Client: The target is a bacteriophage protein from Cupriavidus.

Target sequence: MTPGAVTSEEAIFALISRFAGLPVVFANENGPRPPKPYIQLRVQAAQQFPLHRGAVDDAGEQPVTAHRDASVELQCFGQGAYDALDTLAQRLRMDDALAEAEALDLAVFDIGKVSQLPVLRDASTYEPRGVLELGIRYAVTLVQSVGVIEKLTINSKLVNGAVRVLPFDLSVP

Starting nanobody sequence: QVQLQESGGGLVQAGGSLRLSCAASGSDLSNYPIGWYRQAPGKQREFVAISRSGLGFYAGSVKGRFTISRDNAKNTVYLQMNSLEPEDTAVYYCNVLVNGIDYWGQGTQVTVSA

Backbone model:
């Protein structure tokens, strides 16, 4: 789980819930489940990309951003599970969903096929279950404080594995 | 079946505040996010804020100025709008998607004068 009071996982949850048409819960959420049909949401993996360093502001604060590509698994339980996920997959491609995802700093870059994977509830009863996997990209920005160097005697010494000071790299944002 | 009724709009000077309410009825909506959208004349309706599980999420243009909150006992969602700007002038709608049907309120006009 990434740090923060409102995480990218929660933003993904809000987006999917908006367009699901059914109750959505986190797969690992404690508490009572809503009545079927409902959707479980799980963020399974997040591949992290290289850092992007933004401009240093007047206070010496620098935003440092990295994108992640998360695999998001949706499981829908109950009657109509396949149709619900199939409809959701289409809704997520429509202009209003794309605009809302962008407003939440999310990009749904992959929408998989919907699978019907019924689960055996007891010896003789199958429960309908659908599965849909999404690829969702988001960014996390952390702020770092960088030293403000107003005057420095510069040398040409390189320090392996430590702080690096380049000649003529004097900056006060 | 689901009915949404917005209220609280009006005329306010720039820098002022308004609080919008969206009263929902006709179904148990506790497991569904309820959101605010707005439409200015000649523009497409745009996302403003959405509330789910006690958390609020906002479009960038209103972040820090607007706060969404929800009272499940009253089945009501609020949008507190502070530091209003003329660009916030629009009809504000609330929305919920339930069982494949998007429900919208009738809207409440917000006008912010310079």
């Amino acid at each position: 789980m990434t740090p923060g009071a409102v995480t990218s996982e929660e933003a993904i949850f809000a987006l999917i819930s908006r367009f699901a048409g059914l109750p959505v819960v986190f797969a690992n959420e404690n508490g009572p489940r809503p009545p079927k049909p409902y959707i479980q949401l799980r963020v399974q993996a997040a591949q992290q990309f290289p850092l992007h360093r933004g401009a240093v502001d007047d206070a010496g604060e620098q935003p440092v951003t990295a994108h992640r590509d998360a695999s998001v698994e949706l499981q829908c339980f109950g009657q109509g599970a396949y149709d619900a996920l199939d409809t959701l997959a289409q809704r997520l491609r429509m202009d209003d969903a794309l605009a809302e995802a962008e407003a939440l700093d999310l990009a749904v870059f992959d929408i998989g096929k919907v699978s019907q994977l019924p689960v055996l509830r007891d010896a003789s009863t199958y429960e309908p279950r659908g599965v849909l996997e999404l690829g969702i990209r988001y960014a996390v920005t952390l702020v770092q404080s960088v030293g403000v160097i107003e005057k420095l005697t510069i040398n040409s010494k390189l320090v392996n594995g430590a702080v690096r000071v380049l000649p003529f790299d004097l900056s006060v944002p | 079946q689901v009915q949404l009724q917005e209220s609280g709009g009006g005329l306010v000077q720039a820098g002022g505040s308004l609080r919008l309410s969206c009263a929902a009825s006709g179904s148990d909506l506790s497991n569904y996010p309820i959101g605010w959208y707005r439409q200015a004349p000649g523009k497409q309706r745009e996302f403003v804020a959405i509330s789910r599980s006690g958390l609020g999420f906002y479009a960038g243009s209103v972040k820090g100025r607007f706060t969404i909150s929800r009272d499940n006992a009253k089945n009501t969602v609020y949008l507190q709008m502070n530091s209003l700007e003329p660009e916030d002038t629009a009809v504000y709608y609330c929305n919920v998607l339930v069982n494949g049907i998007d429900y919208w309120g009738q809207g409440t006009q917000v006008t912010v004068s310079a």

Consultant: Every structure here is a computer model, and every effect on binding is predicted from those models rather than measured.

Client: Numbering sequentially along each chain, the first step is Y58F in the binder's CDR2. What happens?

Consultant: Y58 only grazes target A103. With phenylalanine the design ranks lower, so the start remains the running best. F58 finds no lasting contact. Elsewhere, binder N31 gains target P34 and binder I50 gains target A14, while binder L55 loses target E10. Removing the hydroxyl may shift how the loop sits.

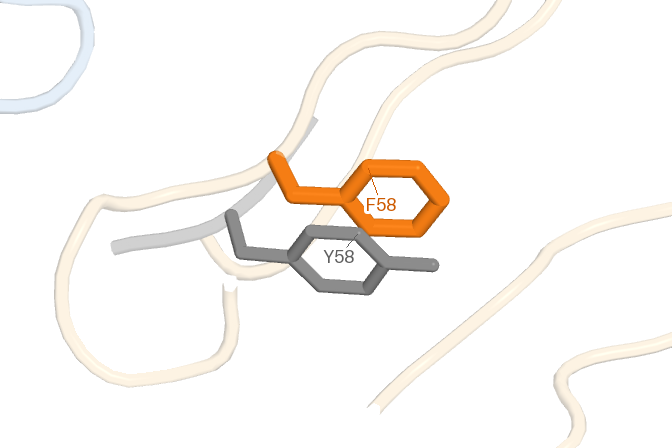
Y58F, with the old side chain gray and the new one orange; target residues, blue in close-ups, are too distant to appear here. Here and below, any dashes link polar atoms that lie close in one sampled model; some don't hold up in repeat predictions, and the text doesn't count them.

Client: What about R52Q, also in CDR2?

Consultant: R52 lies against target F13 and hydrogen-bonds to the backbone of target V24. The modelled interaction gets stronger, and R52Q joins the running best. Glutamine keeps the F13 contact without the hydrogen bond, which suggests that a shorter, uncharged side chain suits this spot beside an aromatic ring.

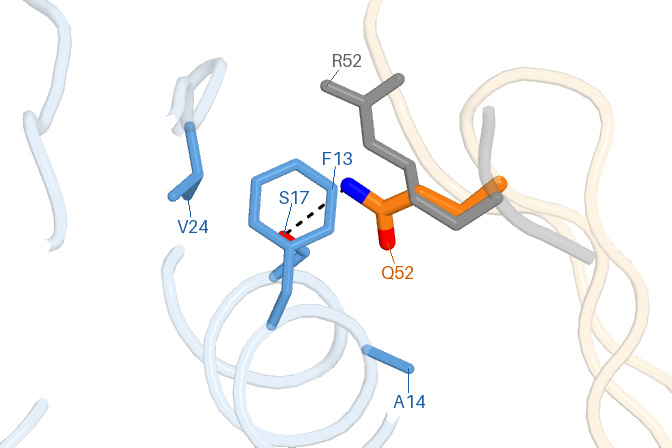
R52Q with target F13, A14, S17 and V24.

Client: With Q52 in place, how does Y58L fare?

Consultant: It removes the tyrosine that brushes target A103. The design ranks lower, and Y58 stays. Leucine has no stable contact with the target. So faint a lost contact explains little, though the tyrosine may help support the binder's own structure.

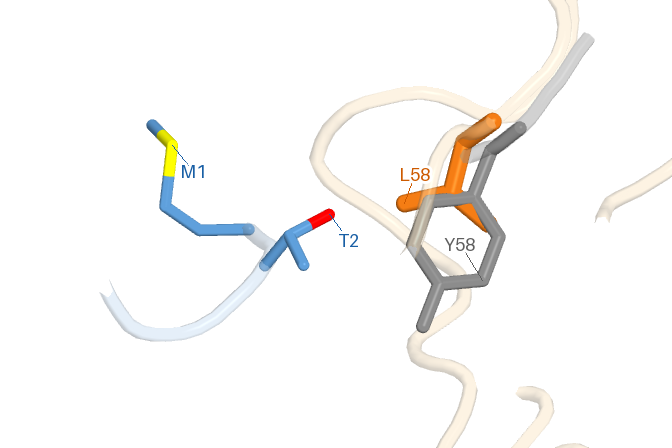
Y58L with target M1 and T2.

Client: And L55F in the same loop?

Consultant: L55 rests against target E10. This replacement weakens the modelled interaction and is dropped. Phenylalanine meets the same glutamate, so the contacts offer no clear cause; the larger ring simply finds no new partner.

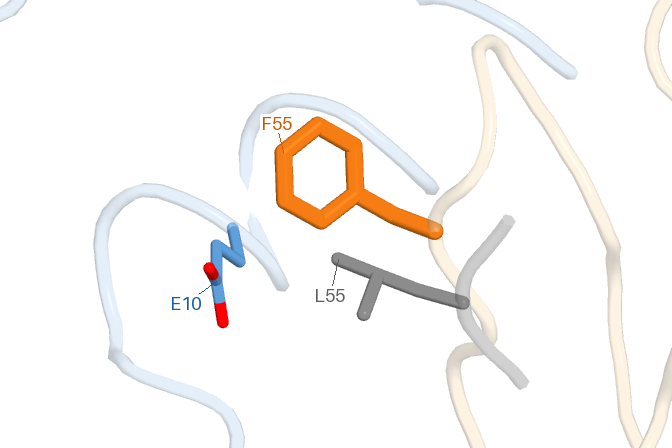
L55F beside target E10.

Client: What does D102N do in CDR3?

Consultant: In the running best, D102 forms salt bridges with target R18 and R91, though it also sits near the like charge of target D96. The design ranks far lower, so aspartate stays. Asparagine manages only a hydrogen bond to R18. It is similar in size but neutral, so the attraction to the arginines probably outweighs any repulsion from D96.

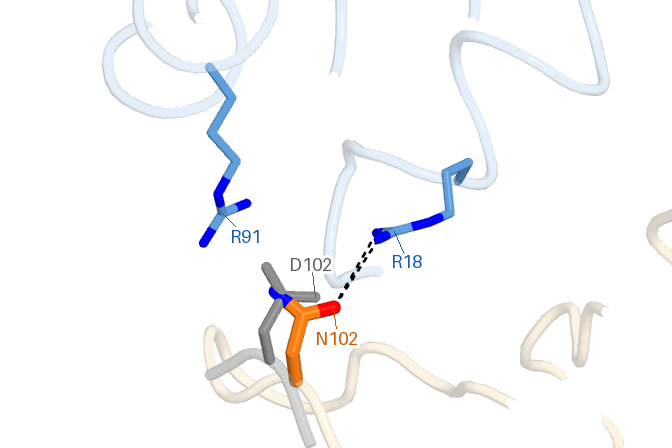
D102N with target R18 and R91.

Client: Staying in CDR3, how about L97H?

Consultant: L97 nestles against target F19, G21 and R91. The modelled interaction gets weaker, and leucine is retained. Histidine still meets F19 and G21 and adds a hydrogen bond to the backbone of target R18, but loses R91. A flat, polar ring seems to fill this site less well than leucine does.

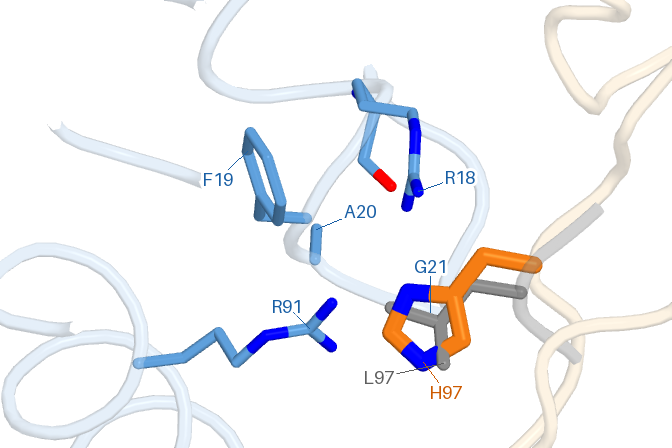
L97H among target R18, F19, G21 and R91.

Client: The next step is A59L in CDR2. What comes of it?

Consultant: A59 makes only glancing contact with target A103. Leucine ranks far lower and is not kept. It too just skims A103, so the contacts do not account for the drop. The added bulk might crowd neighbouring binder residues.

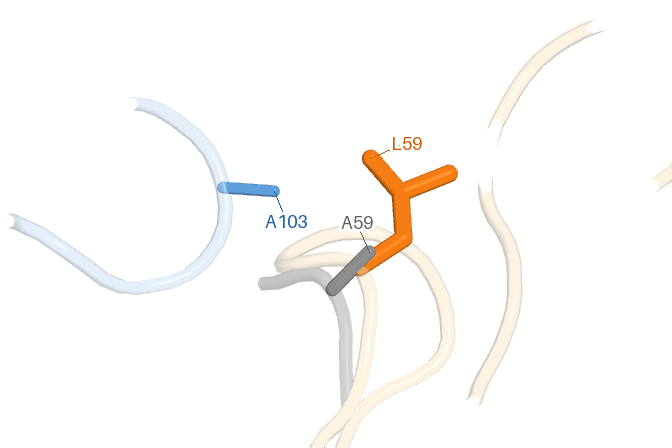
A59L near target A103.

Client: How does F57W turn out?

Consultant: F57, in CDR2, covers target V6 and the helix residues E10, A11 and A14. The modelled interaction becomes much weaker, leaving the running best as it is. Tryptophan holds E10 and A14 and reaches target F13, but gives up V6 and A11. The bigger ring probably cannot settle into the same place over the small alanines.

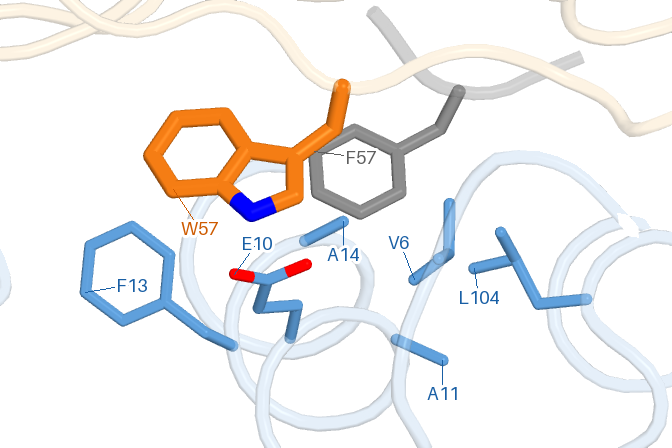
F57W with target V6, E10, A11, F13 and A14.

Client: Back in CDR3, what about L97D?

Consultant: This replaces the leucine lying against target F19, G21 and R91. The result ranks far lower and is discarded. Aspartate forms salt bridges with target R18 and R91, yet the packing against F19 and G21 disappears. The new charge pairs apparently cannot repay that loss and the cost of stripping water from a carboxylate.

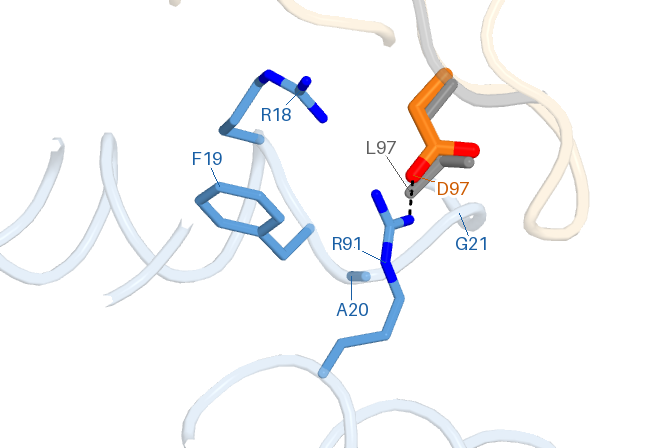
L97D with target R18, F19, G21 and R91.

Client: Moving to CDR1, what is the effect of N31Y?

Consultant: N31 touches P23 in a target loop. The design ranks higher, so the running best now carries N31Y along with R52Q. Tyrosine keeps P23 and extends to target P34. Aromatic rings often stack well against prolines, a plausible source of the gain.

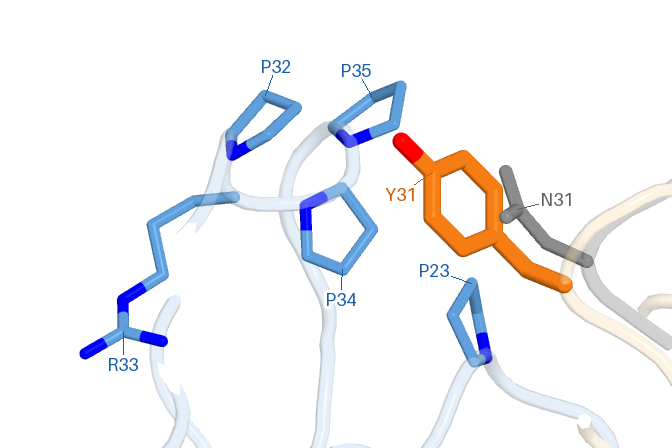
N31Y with target P23, P32, R33, P34 and P35.

Client: And Y32G, right next door?

Consultant: Y32 leans on target L22 and P23. With glycine the modelled interaction is far weaker, and tyrosine stays. No reliable bound arrangement emerges, so new contacts cannot be described. Losing the ring presumably removes useful packing, and glycine may also loosen CDR1.

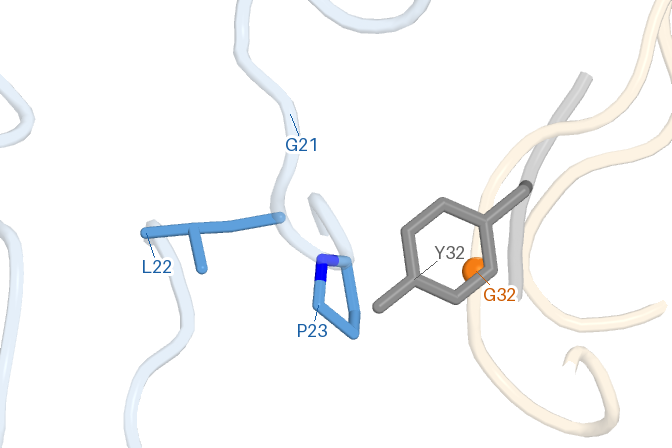
Y32G with target G21, L22 and P23.

Client: What happens with F57Y in CDR2?

Consultant: In the current running best, F57 contacts target V6, E10, A11, A14 and L104. Tyrosine ranks lower and is set aside. It preserves these contacts except for L104. The added hydroxyl may fit poorly in a mostly nonpolar patch that already matches phenylalanine's shape.

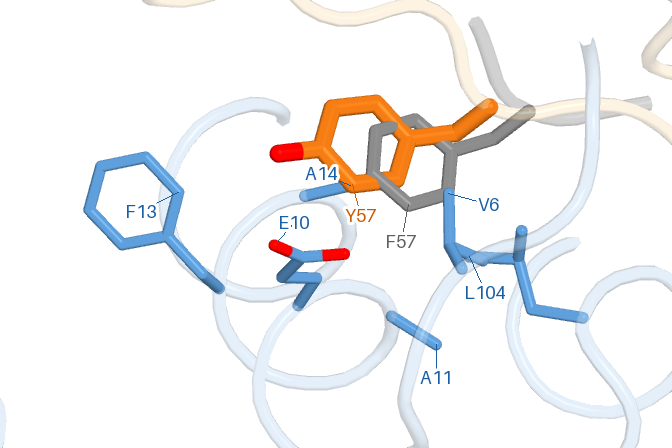
F57Y with target V6, E10, A11, A14 and L104.

Client: How does L97R compare with the running best?

Consultant: Binder L97 now sits against target F19 and G21. The replacement greatly weakens the modelled interaction and is not carried forward. The binder's placement becomes too uncertain to read contacts from. A long, positive side chain is plausibly unwelcome at a nonpolar contact close to target R18 and R91.

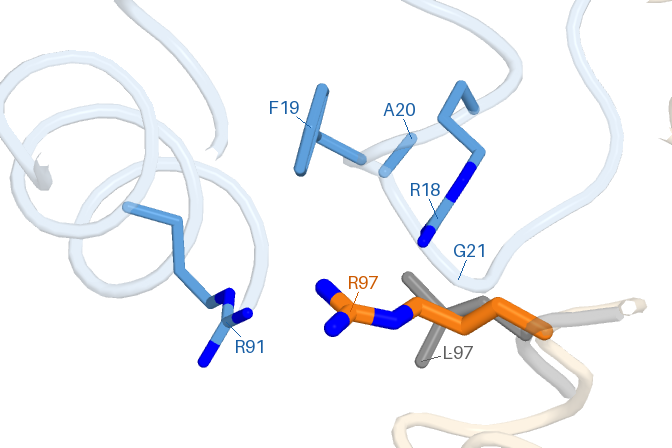
L97R with target R18, F19, G21 and R91.

Client: What about Y32W in CDR1?

Consultant: The tyrosine being replaced rests on target L22 and P23. The design ranks lower, so Y32 remains. Tryptophan keeps those partners and adds target G21, so the contacts alone do not explain the result. Its larger ring may lie less comfortably against this loop.

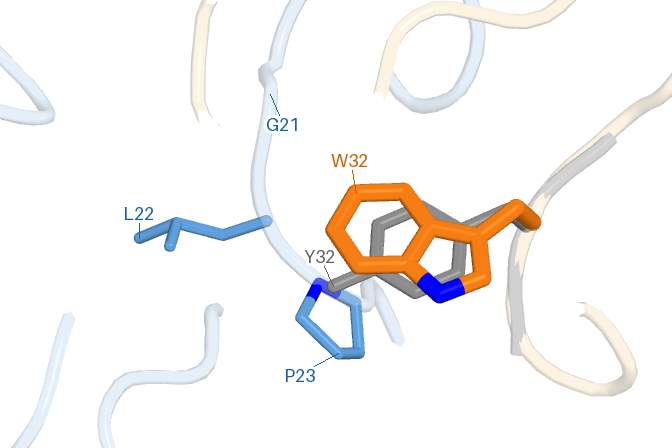
Y32W beside target G21, L22 and P23.

Client: The next replacement is Q52I in CDR2. Where does it land?

Consultant: Q52 touches target F13. The ranking is essentially unchanged, and the running best keeps glutamine. Isoleucine contacts F13 and target A14, while binder S53 also reaches F13. Since polar and nonpolar side chains do about equally well, what matters may be avoiding arginine's length or charge.

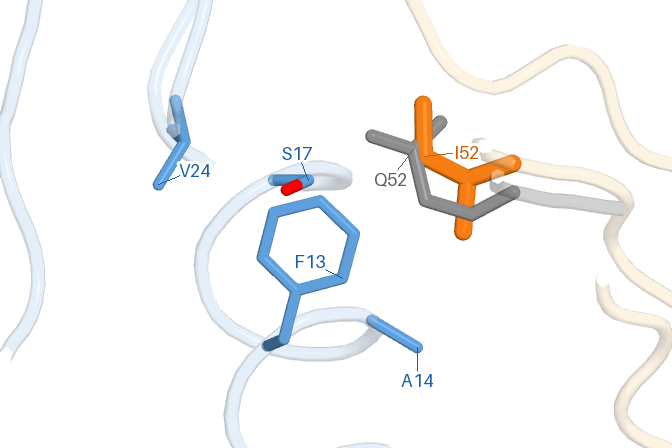
Q52I with target F13, A14, S17 and V24.

Client: And L97V in CDR3?

Consultant: Leucine spans target F19 and G21. Valine ranks far lower, so L97 is kept. The shorter side chain reaches only G21. Elsewhere, binder Y31 gains target P35, binder Y37 packs against target R18, and binder D102 forms a salt bridge with target R91. These evidently do not compensate, suggesting that position 97 needs leucine's reach as well as its nonpolar character.

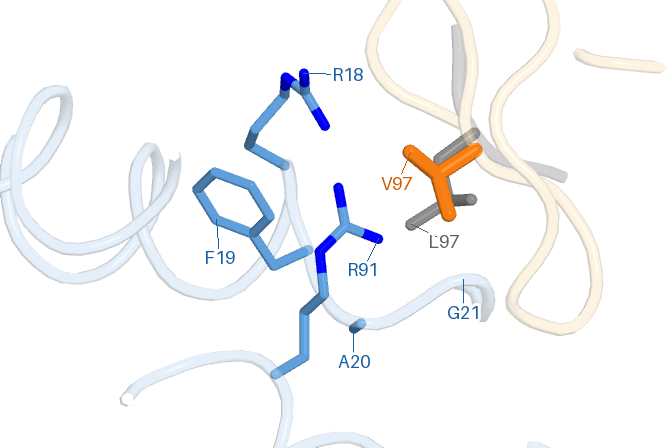
L97V among target R18, F19, G21 and R91.

Client: What does G56L do in CDR2?

Consultant: G56 scarcely meets target V6. The modelled interaction gets weaker, and glycine stays. Leucine's contact with V6 is just as marginal, although binder Y31, Q52 and S53 pick up target P35, S17 and F13, respectively. Those gains do not explain the decline; perhaps the loop relies on a backbone shape that glycine adopts more easily.

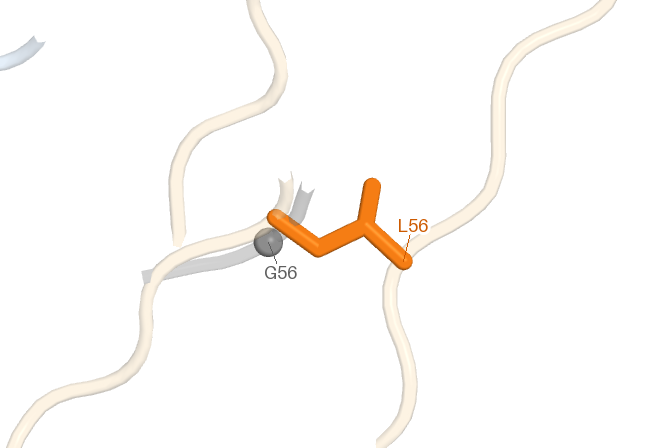
G56L, with no target residue near enough to be drawn.

Client: How does Y32N fare in CDR1?

Consultant: It takes away the ring lying on target L22 and P23. The design ranks far lower, and the running best is unchanged. Asparagine makes no persistent contact with the target. Binder Q52 gains target S17, while binder D102 comes near the like charge of target D96. A small polar side chain probably cannot supply the packing that tyrosine provides.

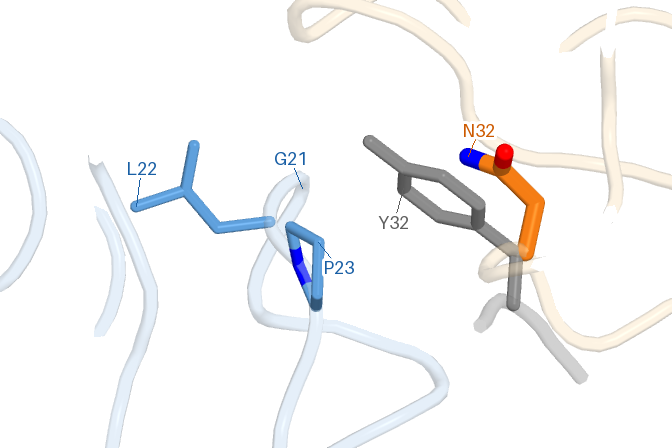
Y32N with target G21, L22 and P23.

Client: Which design is best overall?

Consultant: The one carrying N31Y and R52Q. It ranks far higher than the start, and its interface is predicted with moderate confidence.

Final sequence: QVQLQESGGGLVQAGGSLRLSCAASGSDLSYYPIGWYRQAPGKQREFVAISQSGLGFYAGSVKGRFTISRDNAKNTVYLQMNSLEPEDTAVYYCNVLVNGIDYWGQGTQVTVSA

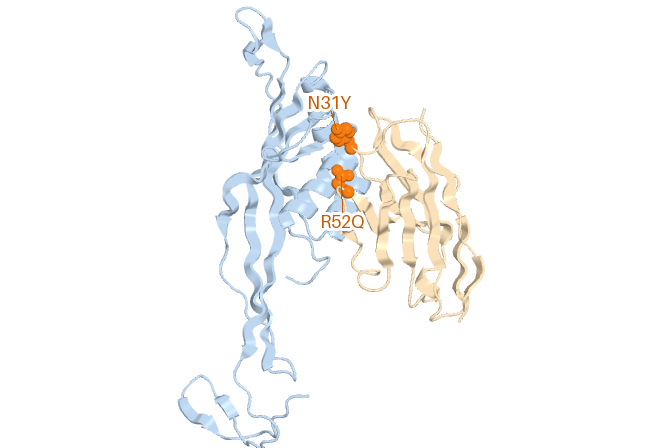
The whole final complex, with the target pale blue, the binder pale orange and the side chains from N31Y and R52Q as orange spheres.

Client: So what does this target want from a binder?

Consultant: The predictions favor closely fitted packing together with a polar network around target R18. In CDR1 they favor tyrosines at 31 and 32, against target L22, P23 and P34. In CDR2 they favor phenylalanine at 57, over the patch around target A11 and A14, and an uncharged residue such as glutamine or isoleucine at 52, beside target F13. In CDR3 they favor leucine at 97, reaching target F19 and G21, and a negative charge at 102 to pair with R18.

Other modelled contacts are untested by any replacement. Binder Y37 and N95 hydrogen-bond to target R18, and Y37 also to target E100. Binder F47 lies against target E100, A103 and L104, and the backbone of binder N99 pairs with that of target G21.

On the binder, the predictions argue against neutralizing 102, putting charged, polar or shorter residues at 97, enlarging the ring at 57, and either shrinking or enlarging 32. They also disfavor added bulk at 55, 56 and 59 and the loss of tyrosine at 58, even though 56, 58 and 59 hardly meet the target. An extra hydrogen bond or salt bridge is not expected to help when it comes at the cost of well-fitted packing.